The target is a YjbQ family protein from a Chloroflexota bacterium.

Target sequence: MTVRHEKITVPTTMREETIDITPRVKAAVTRAKVHEGFVAVTVAHTTAAVFVNENADPDVQKDLLTALERMVPRDAKYAHAEGNGPAHVKAVLVGNSVTLAIRNAEVELGTWQGLYFVELDGPRERTATITVIGD

Starting nanobody (VHH), numbered sequentially like the target: EVQLVESGGGLVQTGDSLRLSCAASGSDFSYAIMAWFRQAPGKQRELVARVDYKGIAAYADFAKVRFTISRDTAKQTVYLQMSSLRPEDTAVYYCAVFDVTPDYWGQGTQVTVSS

Structure prediction before any mutation:
């Protein structure tokens, strides 16, 4: 049983944006030499998140951010004093972790799936932790 | 040993162009994010642009119109084409590579834009 933790830096340029981290997660699985198990990507930040979505049409991520803004508008009233309340809410809606199976030394992703980091209160230097567990 | 070797800086006039290069060696960075940062005297370091493994670029607001980042994956080299340079672009420009921590940084190349 192997348990391996790696950290990646995700530098962001905009208040909100998505960043494809798929190959960095796949590389972590390769480095861990795990053939069967799980990989988890976790974000300790309260204004950023991770998710799996289509990784072929970039407009899918644009639509995601547009929909999140409609659900949690920046111009609504929030009690949080620092003014980034919408970013905290959006981060909870998206979630702070993704877990994927490892089969035959590969991260189990559908043909169209990729892993994304989403910035909701940038620009910032963000981090994510990649944890690989298995045999 | 990982090395990032920057080049292309110098003294230029307002309105000129420069192309910065940074060659990374000592590891496979095919899937890393490559980036340029800058630091002007008395200022905090700021991200100028980044480019991912597919060549998808992102820019700070001040750089969107005048700067272009690109990479040559086979050479493990990242470029910053800067045009219409202004005195406020004067800074030390740093190449950075983000794969697994620790992150790697070049030594910096000075860009000075005179009136």
């Amino acid at each position: 049983m192997t348990v391996r933790h790696e950290k990646i830096t995700v530098p962001t340029t905009m208040r909100e944006e998505t960043i494809d981290i798929t190959p960095r997660v796949k590389a972590a699985v390769t480095r861990a030499k795990v053939h069967e198990g799980f990989v988890a990507v976790t974000v300790a930040h309260t204004t950023a998140a991770v998710f799996v979505n289509e990784n072929a049409d970039p407009d899918v991520q644009k639509d995601l951010l547009t929909a999140l803004e409609r659900m949690v508008p920046r111009d609504a009233k929030y009690a949080h004093a620092e003014g980034n309340g919408p970013a905290h809410v959006k981060a909870v809606l998206v979630g702070n972790s993704v877990t994927l199976a490892i089969r035959n030394a590969e991260v189990e992703l559908g043909t169209w799936q990729g892993l994304y980091f989403v910035e909701l209160d940038g620009p910032r230097e963000r981090t994510a932790t990649i944890t690989v567990i298995g045999d | 040993e990982v090395q990032l070797v920057e080049s292309g800086g110098g003294l230029v006039q307002t309105g000129d162009s420069l192309r910065l290069s940074c060659a990374a060696s000592g590891s496979d960075f095919s899937y890393a994010i490559m980036a340029w940062f800058r630091q002007a005297p008395g200022k905090q370091r700021e991200l100028v642009a980044r480019v991912d493994y597919k060549g998808i670029a992102a820019y700070a607001d001040f750089a969107k119109v005048r700067f272009t980042i690109s990479r040559d994956t086979a050479k493990q080299t990242v470029y910053l084409q800067m045009s219409s340079l202004r005195p406020e672009d004067t800074a030390v420009y740093y190449c950075a590579v983000f794969d697994v921590t620790p992150d790697y940084w070049g030594q910096g190349t000075q860009v000075t834009v005179s009136s």

All structures and statements about binding here come from computational prediction, and none has been measured.

The first candidate carries F98I in CDR3 and scores far below the starting design. The binder's Phe98 lies against Thr9 and Pro11 of the target, whereas with isoleucine the complex cannot be modelled reliably. A short, branched side chain may be a poor replacement for the flat ring on this surface.

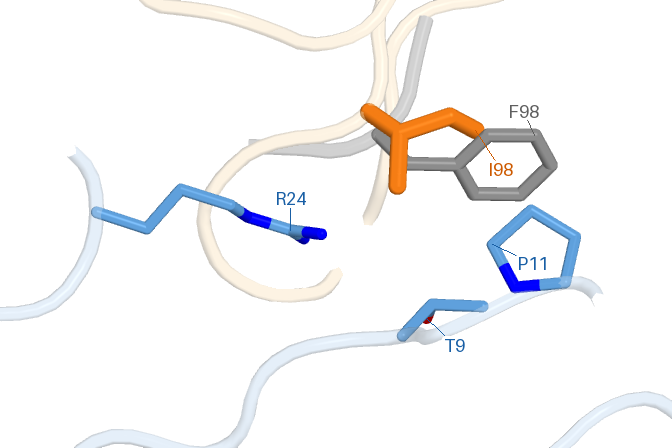
F98I near target Thr9, Pro11 and Arg24, with the old side chain gray, the new one orange and target residues blue. Throughout, dashed lines are the polar contacts of just the one model drawn; only those that persist from model to model count as bonds in the text.

Combining Y53N in CDR2 with F98H is predicted to impair binding severely. The binder's Tyr53 rests on target Asp20 and Pro23 and hydrogen-bonds to Asp20, while Phe98 covers Thr9 and Pro11. Both rings give way to smaller, more polar groups, and no dependable binding geometry emerges. Either substitution could be responsible.

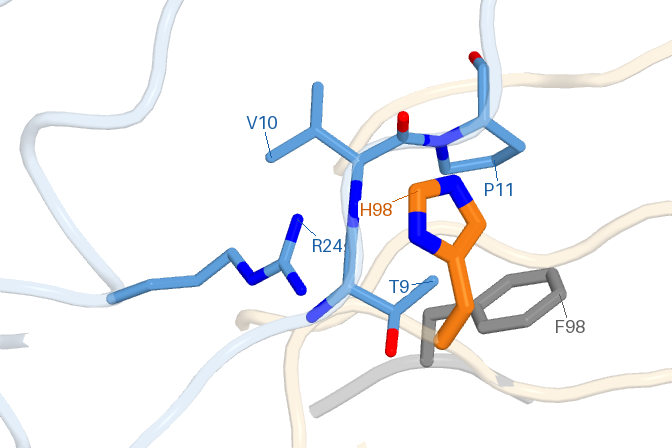
F98H laid onto the earlier design's pose, with target Thr9, Val10, Pro11 and Arg24.

The CDR2 pair R50T and D52H also scores far below the starting design. The binder's Arg50 forms a salt bridge with target Glu17, hydrogen-bonds to the Pro11 backbone and leans on Ile19, while its Asp52 only grazes target Asp20. Threonine lacks arginine's reach and charge, and histidine adds bulk, but the candidate's placement is too uncertain to separate these effects.

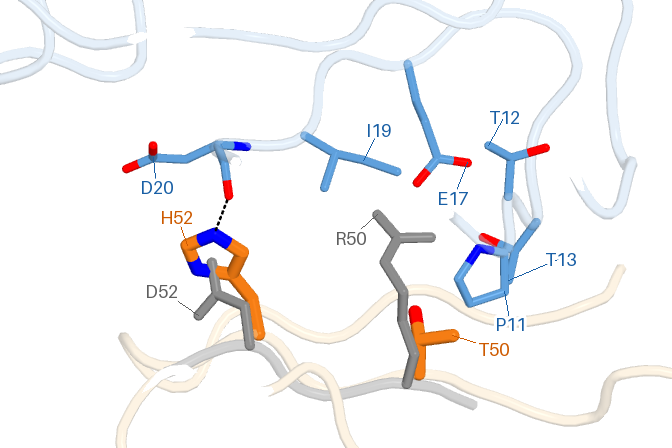
R50T and D52H, with target Pro11, Thr12, Thr13, Glu17, Ile19 and Asp20.

Y53F with Y59R leaves predicted binding essentially unchanged, and neither is kept. The binder's Phe53 loses the hydrogen bond to target Asp20 but still lies on Asp20 and Pro23, suggesting that the ring matters more than the hydroxyl. Arg59, like the tyrosine it replaces, only brushes target Thr13.

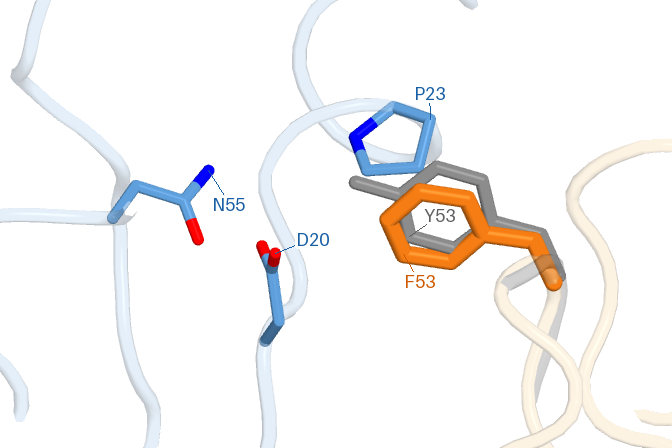
Y53F beside target Asp20, Pro23 and Asn55.

A candidate with I33L in CDR1 and D52G scores below the starting design. The binder's Ile33 sits against target Pro11 and Arg24, whereas Leu33 meets these residues and Ile19 only lightly. Gly52 gives up the marginal contact with target Asp20. Looser packing or a more flexible CDR2 could account for the decline.

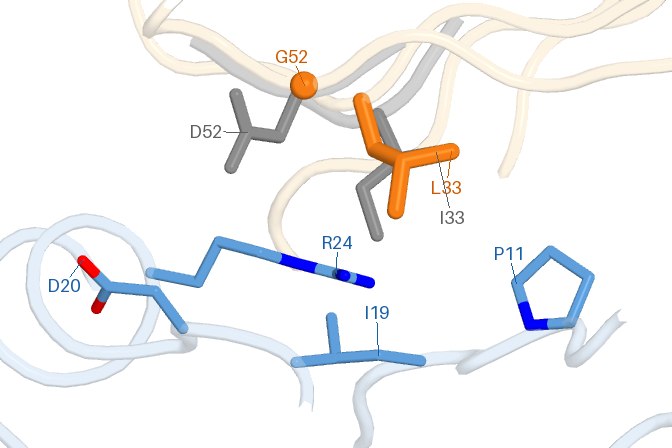
I33L and D52G, with target Pro11, Ile19, Asp20 and Arg24.

F98E is predicted to weaken binding greatly. The ring over target Thr9 and Pro11 is replaced by a carboxylate, and the binder no longer takes up a well-defined position. Covering a charge against a largely nonpolar patch is probably costly.

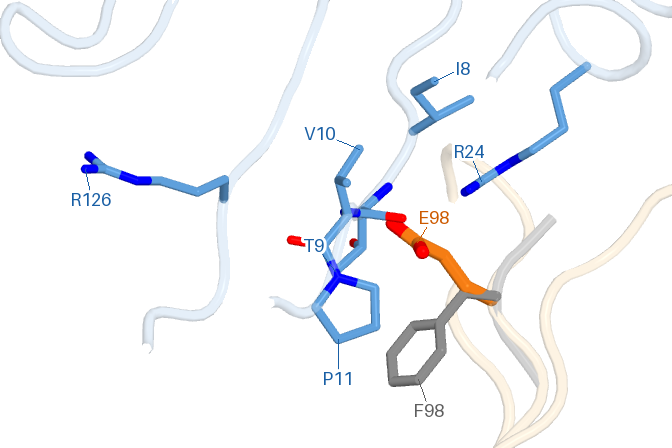
F98E laid onto the earlier design's pose, with target Ile8, Thr9, Val10, Pro11, Arg24 and Arg126.

Lengthening a CDR3 side chain through D103E is predicted to impair binding. The binder's Glu103 retains the hydrogen bond that aspartate makes to target Thr9, but its charge lies close to target Glu125. Repulsion may outweigh a new hydrogen bond between binder Arg50 and target Thr13.

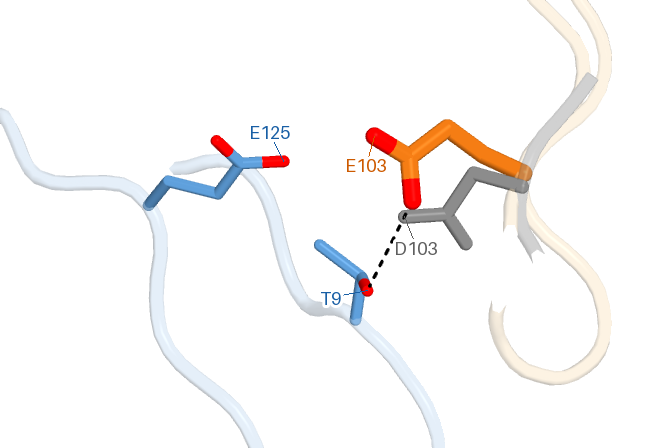
D103E near target Thr9 and Glu125.

F98Y together with D99L scores above the starting design, and this candidate becomes the best design so far. The binder's Tyr98 preserves the aromatic contact with target Thr9 and Pro11. Asp99 meets target Arg24 through a backbone hydrogen bond, whereas Leu99 nestles against that arginine, whose long side chain offers nonpolar surface. The gain comes even though binder Asp103 now approaches the like-charged target Glu125, and it cannot be assigned to either substitution alone.

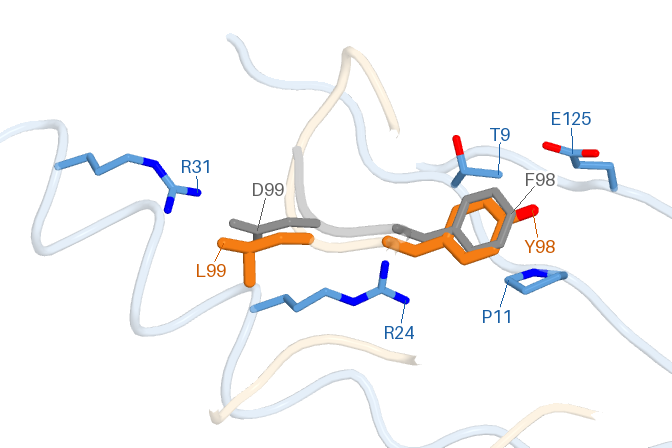
F98Y and D99L, with target Thr9, Pro11, Arg24, Arg31 and Glu125.

Adding A58G in CDR2 is predicted to improve binding, and it is carried forward as well. The binder's Ala58 presses on target Thr13, which glycine scarcely reaches, and binder Arg50 gains a hydrogen bond to that threonine. Removing the methyl group may let the neighboring residues settle more favorably.

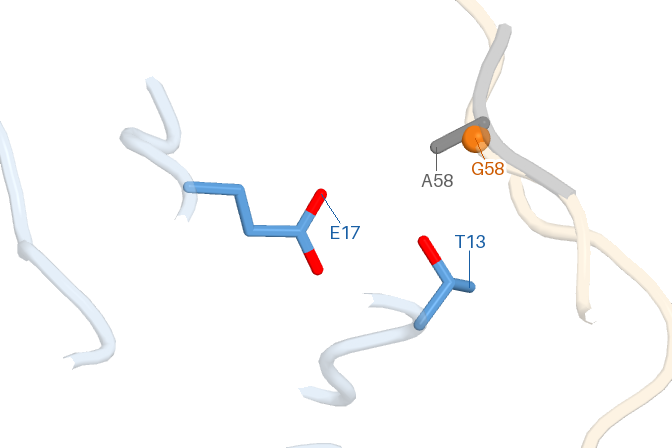
A58G beside target Thr13 and Glu17.

Y31F in CDR1, combined with G58Q, scores far below the best design so far. The binder's Phe31 lies on target Pro23 as tyrosine does, and Gln58 makes only glancing contact with target Thr13, Met14 and Glu17. In CDR3, Asp103 comes to rest on target Thr9 while Thr101 leaves target Ile8. Crowding at position 58 is plausible, but these modest shifts do not explain so large a drop.

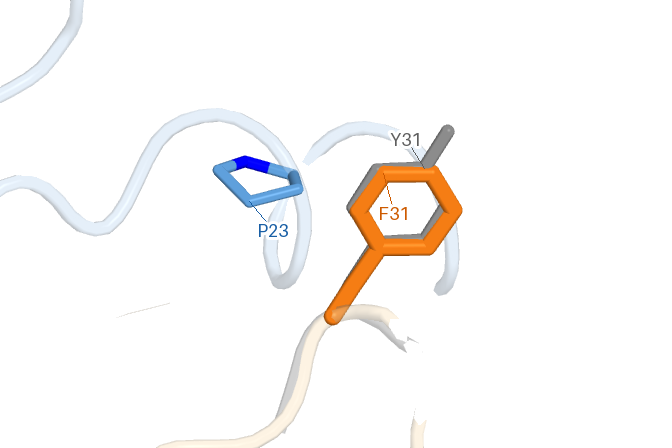
Y31F against target Pro23.

R50S is predicted to impair binding. The binder's Arg50 bridges to target Glu17, hydrogen-bonds to Thr13 and lies along Pro11 and Ile19, whereas serine only skims Pro11 and Thr13. The small side chain appears to leave this site underfilled, with nothing to replace the lost interactions.

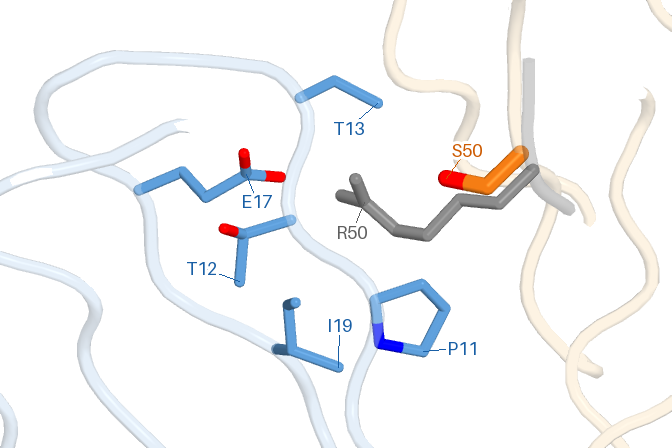
R50S, with target Pro11, Thr12, Thr13, Glu17 and Ile19.

Y59S scores about level with the best design so far and is not retained. Tyrosine and serine at this binder position both have only slight contact with target Thr13. Together with the earlier arginine, this suggests that the side chain contributes little.

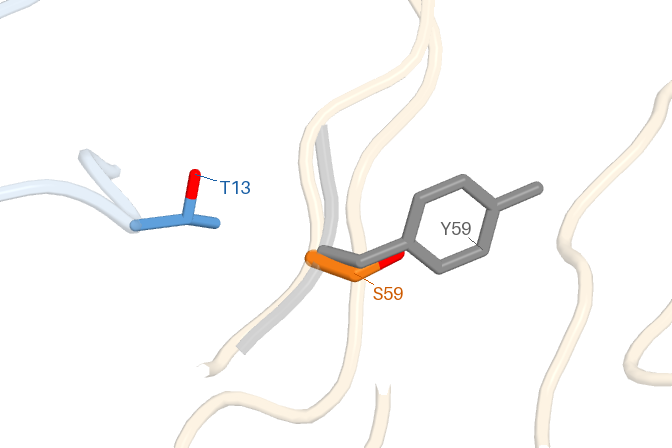
Y59S near target Thr13.

With Y98Q, predicted binding falls sharply. The binder's Gln98 still contacts target Thr9 and Pro11, but it lacks the hydrogen bond that Tyr98 makes to target Glu125 in the best design so far. Since phenylalanine serves without that bond, the missing six-membered ring is the likelier cause, consistent with the isoleucine, histidine and glutamate candidates.

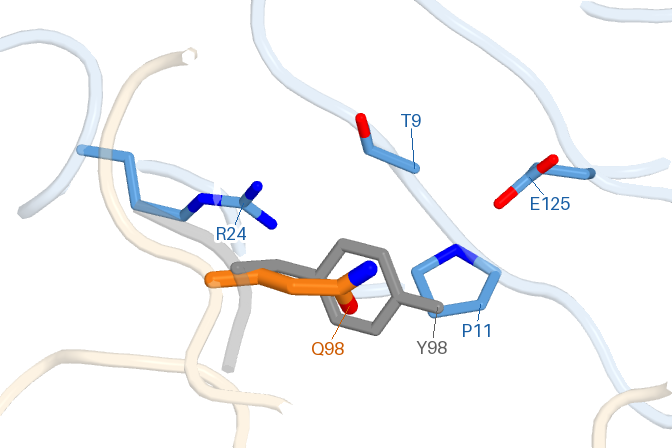
Y98Q, with target Thr9, Pro11, Arg24 and Glu125.

D52R scores far below the best design so far. The binder's Asp52 lies at the edge of target Asp20, so a positive charge might seem complementary, yet no credible complex is obtained. Arginine may be too bulky or may disturb CDR2, although no contacts are available to test either idea.

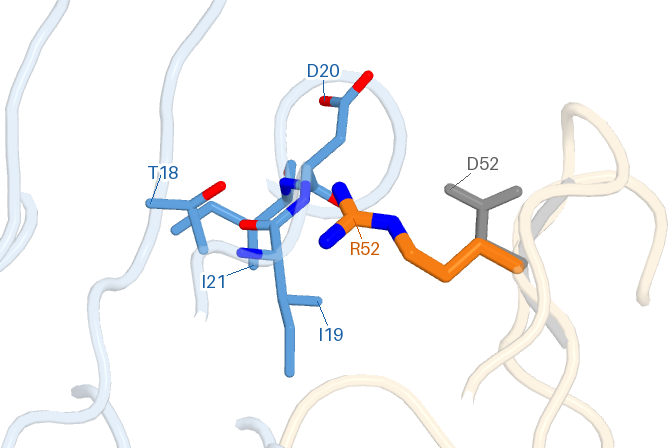
D52R laid onto the earlier design's pose, with target Thr18, Ile19, Asp20 and Ile21.

I33L, now on its own, is predicted to improve binding and joins the best design so far. The binder's Leu33 keeps the contact with target Pro11 and releases Arg24. In CDR3, Leu99 gains contact with Ala27 of the target helix and Val100 with Ala27 and Ala28, while Thr101 leaves target Ile8. The benefit may therefore be indirect, arising from a better-seated loop. The earlier decline with I33L could reflect its partner D52G or the different residues then at positions 58, 98 and 99.

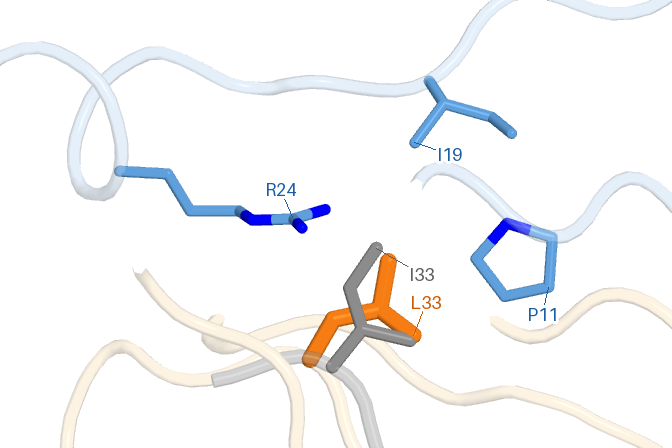
I33L, with target Pro11, Ile19 and Arg24.

R50L makes little difference to predicted binding and is not adopted. The binder's Leu50 packs against target Pro11 and Thr13, giving up arginine's hydrogen bonds, its salt bridge to Glu17 and its contact with Ile19. The backbone of binder Tyr59 gains a hydrogen bond to target Thr13, while binder Thr101 loses its hold on target Lys7. Compared with serine, leucine suggests that enough nonpolar bulk can compensate for the missing charge.

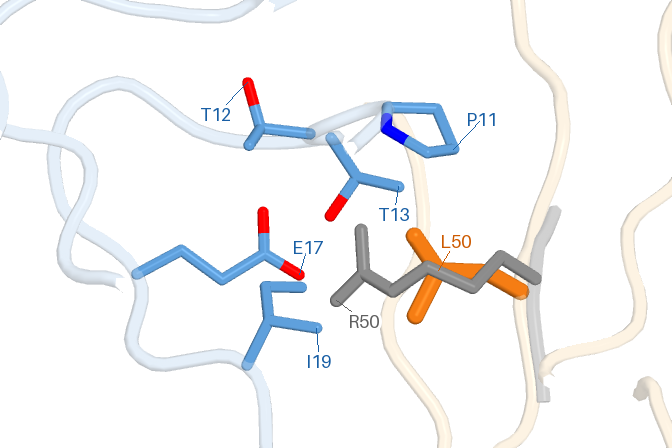
R50L, with target Pro11, Thr12, Thr13, Glu17 and Ile19.

The best design overall carries I33L, A58G, F98Y and D99L. It scores far above the starting design, and its interface is predicted with confidence.

Final sequence: EVQLVESGGGLVQTGDSLRLSCAASGSDFSYALMAWFRQAPGKQRELVARVDYKGIAGYADFAKVRFTISRDTAKQTVYLQMSSLRPEDTAVYYCAVYLVTPDYWGQGTQVTVSS

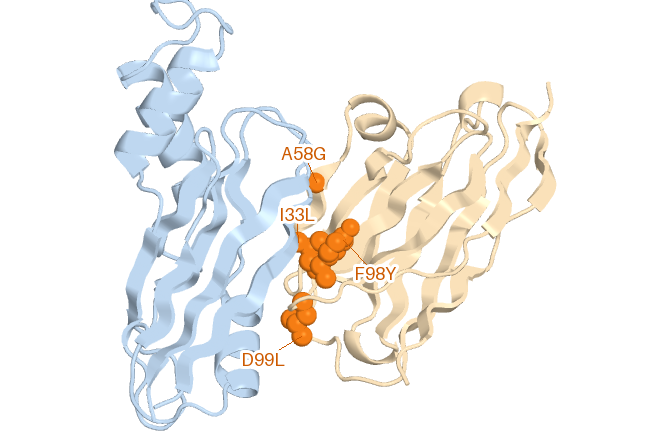
The final complex, with the target pale blue, the binder pale orange and side chains that differ from the start as orange spheres.

The predictions favor a binder that covers target Thr9 and Pro11 with tyrosine or phenylalanine at position 98, supported by leucine at 33 against Pro11. They favor nonpolar CDR3 side chains, Leu99 and Val100, against the helix bearing target Arg24, Ala27, Ala28 and Arg31. Position 50 is best filled by a large side chain, either arginine reaching target Glu17 or leucine lying on Pro11 and Thr13, with glycine nearby at 58. An aromatic ring at 53 suits target Asp20 and Pro23, whereas position 59 is permissive.

In the final model, binder Tyr31 also rests on target Pro23, and framework Leu47 on Pro11 and Thr13. Binder Lys54 pairs with target Asp20, Thr101 bonds to the backbone of target Lys7, and Asp103 hydrogen-bonds to target Thr9. Of these positions, 47, 54 and 101 are never varied, and the same holds for 100.

The predictions disfavor branched aliphatic, amide or acidic side chains at 98, serine at 50, and a longer acid at 103 near target Glu125. Aspartate is best retained at 52 despite its proximity to target Asp20, since every candidate that replaces it scores lower, although only arginine is tested alone.